Scientist: How does an antibody grip a mostly helical surface where small nonpolar side chains lie among charged ones that are costly to strip of water? The target is a NIPSNAP domain-containing protein from Pseudomonadota.

Its sequence is: MYVEERMYRLKPGTAADYLKCYENEGMKIQLKHLPHMVGYYFTEVGTLNMVVHMWAYESLDQRERCRAAMYADPAWNAYLEKSRGFLETQETRMMKCAPFFVERLKKMLAAVA

The starting antibody Fv is: VH: EVQLVESGGGLVQPKGSLKLSCAASGFNFENLGMNWVRQAPGKGLEWVARIYDEEDGYVTYYADSVKDRFTISRDDSQSMLYLQMNNLKTEDTAMYYCVRYAFEYWGQGTSVTVSS VL: DIQMTQSPASLSASVGETVTITCRASGNIYNVLAWFQQKQGKSPQLLVYNADNLLDGVPSRFSGSGSGTQYSLKINSLQPEDFGSYYCQHNEYKYATFGGGTKLEIK

Colleague: Every structure and binding outcome here comes from computation, not experiment. HC and LC mark the antibody's heavy and light chains, each numbered sequentially. The starting design has no reliable placement on the target.

Scientist: Then HC N31, in CDR-H1, has no assignable contacts. Is HC N31R predicted to strengthen or weaken binding?

Colleague: Predicted to weaken it. The placement stays uncertain, so contacts offer no explanation. The starting design remains the current lead.

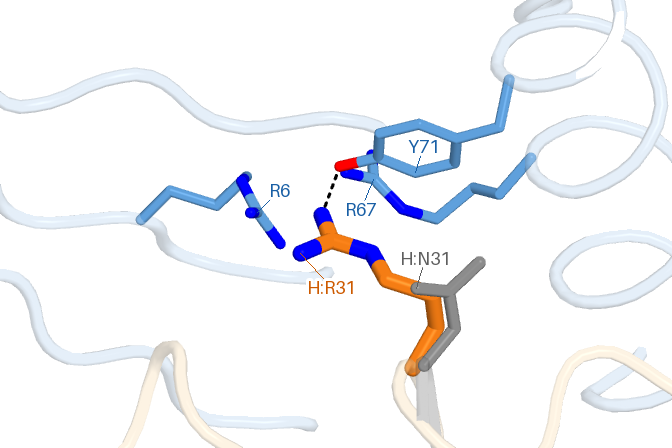
HC N31R near target R6, R67 and Y71, with the old binder overlaid on the new pose, the old side chain gray, the new one orange and target residues blue. The close-ups each come from a single predicted structure, whose polar contacts are dashed; the text goes by what most predictions agree on, which may be fewer bonds.

Scientist: LC N50, in CDR-L2, also lacks known partners. Is LC N50F worse at binding than the current lead?

Colleague: Yes, worse in the prediction, again without a dependable pose to interpret.

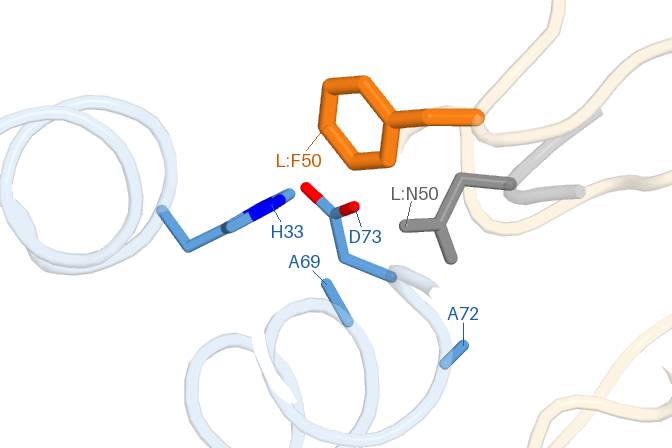
LC N50F near target H33, A69, A72 and D73.

Scientist: Which direction does binding move with HC A102V, at an equally unplaced CDR-H3 position?

Colleague: Downward, as modelled. The pose is still too uncertain to say why.

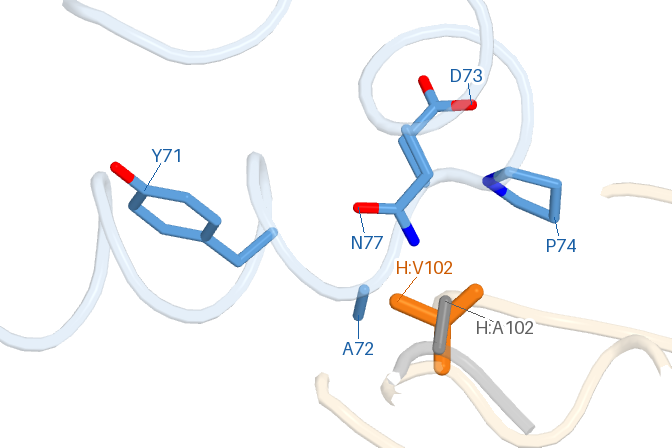
HC A102V near target Y71, A72, P74 and N77.

Scientist: HC E55, in CDR-H2, has no defined contacts either. True or false: HC E55L changes binding very little.

Colleague: False; predicted binding improves greatly, and this becomes the current lead. A credible pose emerges, with the leucine against target R84, L87, T89 and Q90 and its backbone hydrogen-bonded to Q90. Leucine probably covers nonpolar parts of that patch without the cost of burying a charge.

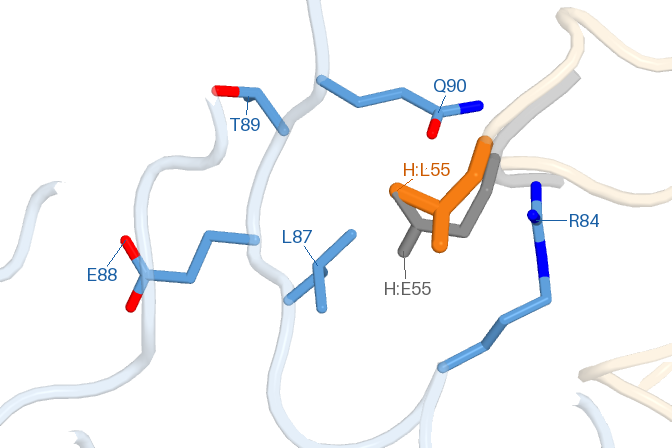
HC E55L near target R84, L87, T89 and Q90.

Scientist: Does HC L55Y, replacing the leucine on that patch, reduce affinity?

Colleague: Yes, computed affinity decreases. Tyrosine keeps target R84, L87 and the backbone bond to Q90, and hydrogen-bonds to R84's backbone. But packing against T89 and Q90 goes, as does HC D56's bond to Q90. The ring seems a poorer fit, so leucine stays.

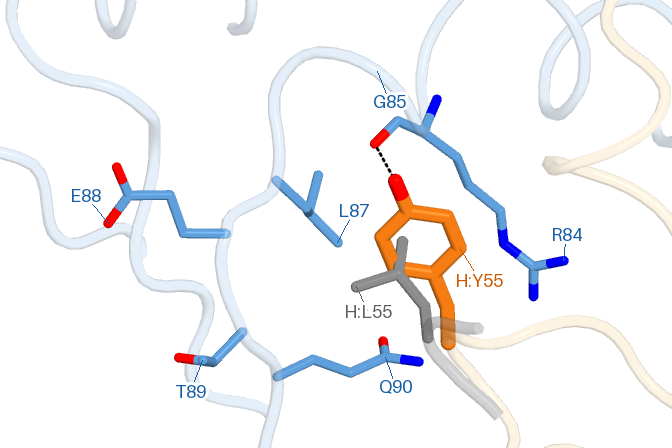
HC L55Y near target R84, L87, T89 and Q90.

Scientist: HC F27, in CDR-H1, rests against target E81. Is HC F27N predicted to strengthen or weaken binding?

Colleague: Predicted to weaken it sharply. Asparagine hardly reaches E81, and HC N28 loses its backbone bond there, although HC R100 gains a salt bridge to it. HC A102 and LC V32 lose packing too, suggesting that the ring helps seat the wider interface.

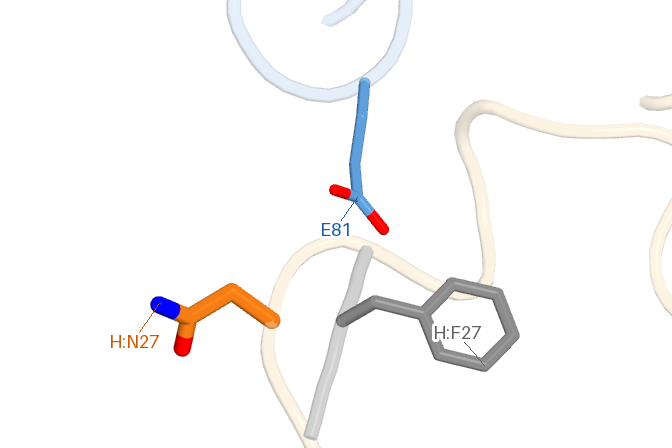
HC F27N near target E81.

Scientist: HC N31 now touches target E81 and R84 and hydrogen-bonds to E81's backbone, while HC L55 covers the patch around target L87. Is HC N31Y+L55S worse than the current lead?

Colleague: Yes, predicted binding is far worse, and the pose becomes unreliable. Serine may be too small for the patch, or tyrosine may disrupt the asparagine's bonding, but their effects aren't separable.

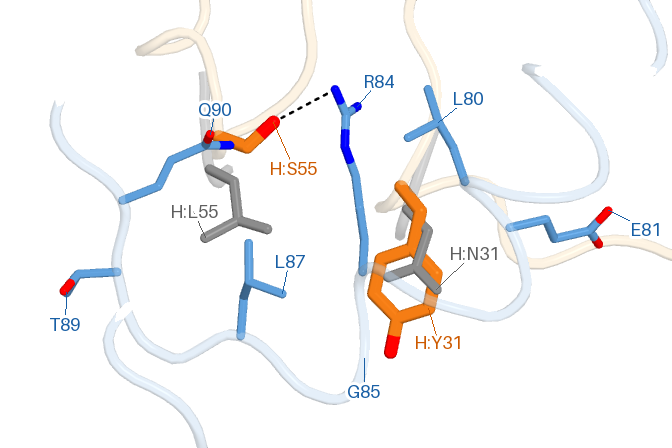
HC N31Y+L55S near target E81, R84, L87 and Q90.

Scientist: Framework residue LC Y49 lies against target D73 and P74. Which direction does binding move with LC Y49F?

Colleague: Nowhere; predicted binding stays about flat. Phenylalanine keeps both contacts, so the hydroxyl appears dispensable. The current lead retains tyrosine.

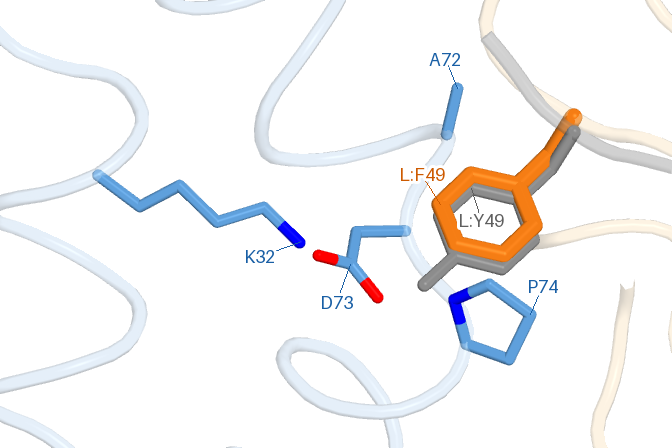
LC Y49F near target D73 and P74.

Scientist: HC E104, in CDR-H3, touches target P74, while LC N91, in CDR-L3, has no consistent partner. True or false: HC E104Q + LC N91F changes binding very little.

Colleague: False; modelled binding improves, and both changes join the current lead. Glutamine only grazes P74, while phenylalanine meets target A72. Added nonpolar contact, removal of a charge, or both could be responsible.

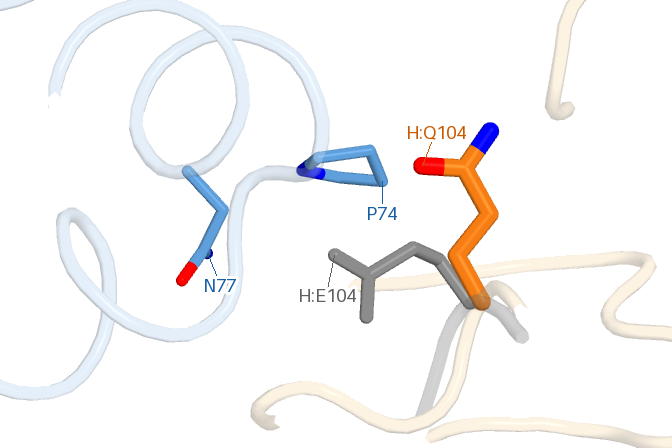
HC E104Q near target P74 and N77.

Scientist: HC Y101, in CDR-H3, leans on target Y71, and LC N53, in CDR-L2, brushes target K32. Does HC Y101W + LC N53D reduce affinity?

Colleague: Yes, predicted affinity decreases, although tryptophan keeps the Y71 contact and aspartate forms a salt bridge with K32. The larger ring may fit poorly, or the bridge may not repay the loss of water. Neither change is isolated.

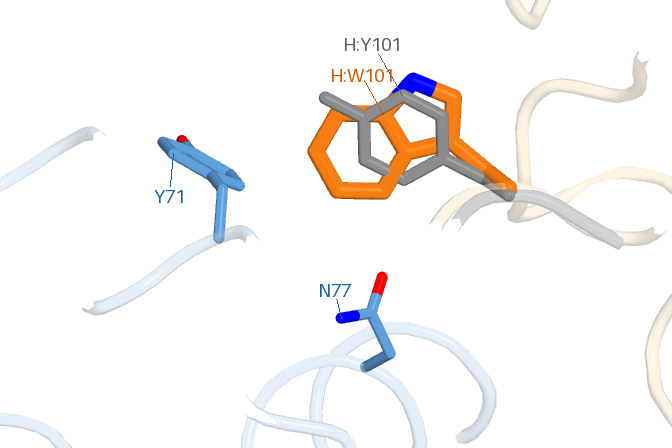
HC Y101W near target Y71 and N77.

Scientist: HC N28, in CDR-H1, hydrogen-bonds with target E81's side chain and backbone. Is HC N28D predicted to strengthen or weaken binding?

Colleague: Predicted to weaken it greatly. Aspartate still touches E81 but bonds only through its own backbone, and HC N31 loses a backbone bond to target R84. Replacing a hydrogen-bond donor with a negative charge beside E81 likely outweighs the salt bridge that HC R100 gains there.

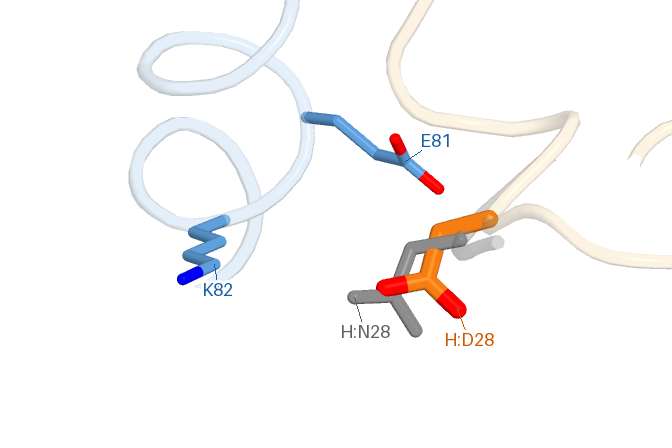
HC N28D near target E81 and K82.

Scientist: LC V32, in CDR-L1, contacts target A68. Is LC V32I worse at binding than the current lead?

Colleague: No, they're predicted to be comparable. Isoleucine also reaches target A69, apparently to little benefit, and valine stays.

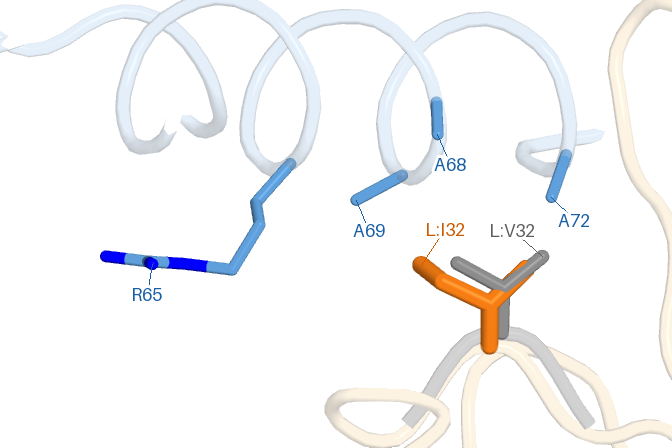
LC V32I near target R65, A68, A69 and A72.

Scientist: HC R100, in CDR-H3, only skims target E81. Which direction does binding move with HC R100K?

Colleague: Downward, in the prediction. Lysine forms a salt bridge with E81, but HC N28 loses a hydrogen bond to it. The new pairing may compete with a more useful one.

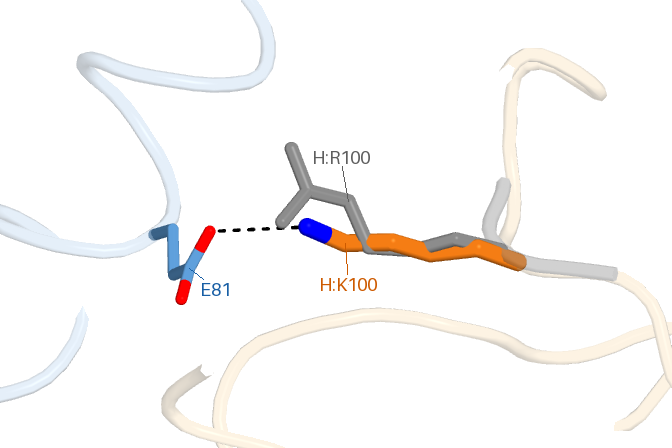
HC R100K near target E81.

Scientist: HC Y101 still sits against target Y71. True or false: HC Y101L changes binding very little.

Colleague: False; computed binding improves, making this the current lead. Leucine keeps the Y71 contact, while HC L32 gains packing with target N77, HC D53 with target R84, and HC L55 makes its backbone bond to target Q90. HC N31's backbone bond to R84 and LC V32's contact with target A68 are lost. The smaller side chain may let neighbouring loops settle better.

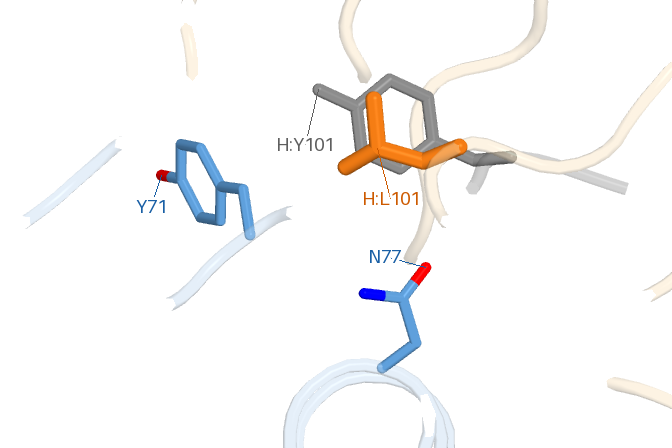
HC Y101L near target Y71 and N77.

Scientist: LC F91 now spans target A68, Y71 and A72. Does LC F91P reduce affinity?

Colleague: Yes, affinity is expected to fall. Proline scarcely meets A72, HC D56 loses its bond to Y71, and HC A102 loses its A72 packing and backbone bond to target N77. LC V32 regains A68, but the ring's coverage is probably missed, and proline may also distort the loop.

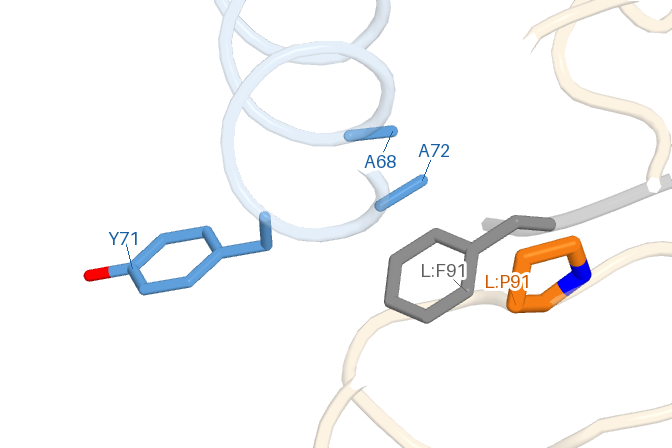
LC F91P near target A68, Y71 and A72.

Scientist: HC L32, in CDR-H1, nestles among target N77, L80 and E81. Is HC L32K predicted to strengthen or weaken binding?

Colleague: Predicted to weaken it severely. Lysine trades that packing for a hydrogen bond to N77's backbone, while HC F27 and HC N28 lose interactions with E81. Despite the nearby acid, this spot seems to need a nonpolar side chain.

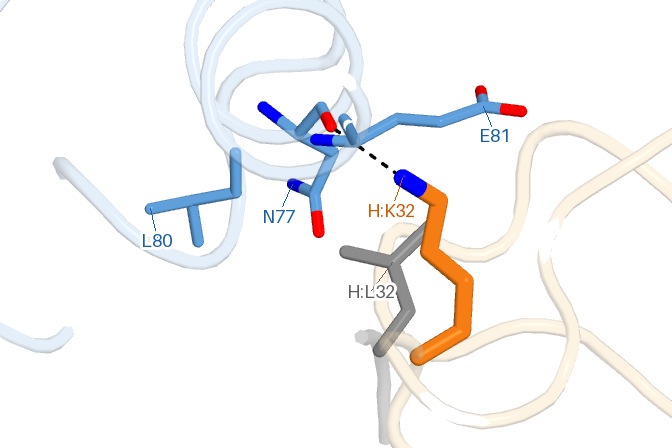
HC L32K near target N77, L80 and E81.

Scientist: HC Y52, in CDR-H2, touches target Y71. Is HC Y52W worse at binding than the current lead?

Colleague: No, they're comparable as modelled, so tyrosine stays. Tryptophan keeps that contact and HC L101 reaches target N77, but HC D56's bond to Y71 and HC Q104's packing with target P74 disappear. The gains and losses may cancel.

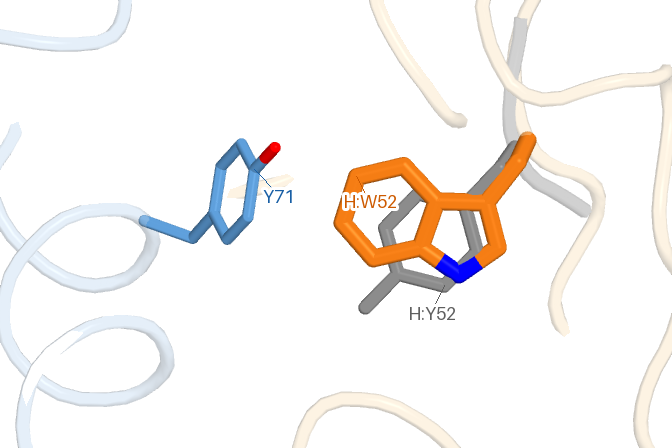
HC Y52W near target Y71.

Scientist: Which design is best overall?

Colleague: The one carrying HC E55L+Y101L+E104Q and LC N91F. It has a confidently modelled interface and is predicted to bind far better than the start.

Its sequence is: VH: EVQLVESGGGLVQPKGSLKLSCAASGFNFENLGMNWVRQAPGKGLEWVARIYDELDGYVTYYADSVKDRFTISRDDSQSMLYLQMNNLKTEDTAMYYCVRLAFQYWGQGTSVTVSS VL: DIQMTQSPASLSASVGETVTITCRASGNIYNVLAWFQQKQGKSPQLLVYNADNLLDGVPSRFSGSGSGTQYSLKINSLQPEDFGSYYCQHFEYKYATFGGGTKLEIK

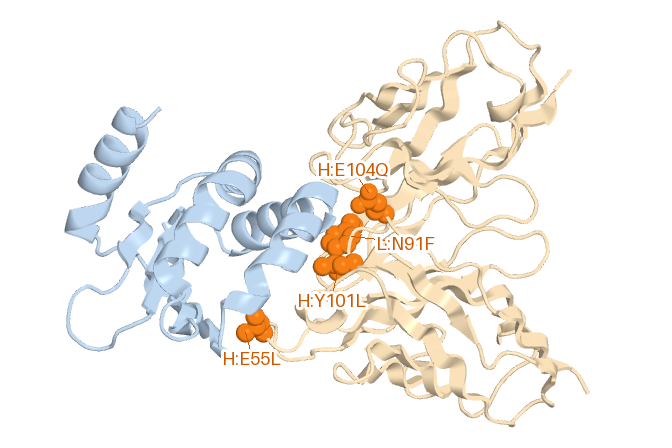
The final complex, with the target pale blue, the binder pale orange and side chains that differ from the start as orange spheres.

Scientist: What does this target want from a binder?

Colleague: The predictions favor well-fitted nonpolar side chains: leucine at HC 55 against target R84, L87, T89 and Q90, at HC 32 against target N77, L80 and E81, and at HC 101 against target Y71. They also favor phenylalanine at HC 27 beside E81 and at LC 91 across target A68, Y71 and A72.

Polar contacts complete the modelled interface. Neutral amides at HC 28 and HC 31 hydrogen-bond to target E81, while HC D53 and HC D56 form salt bridges with target R84, though no design varies those two. Conservative changes at LC 32, LC 49 and HC 52 make little predicted difference.

The predictions disfavor an acid at HC 28 or HC 55, tyrosine at HC 55, lysine at HC 32 or HC 100, and removing either phenylalanine ring. They favor preserving packing and hydrogen bonds over trading them for a salt bridge to target E81.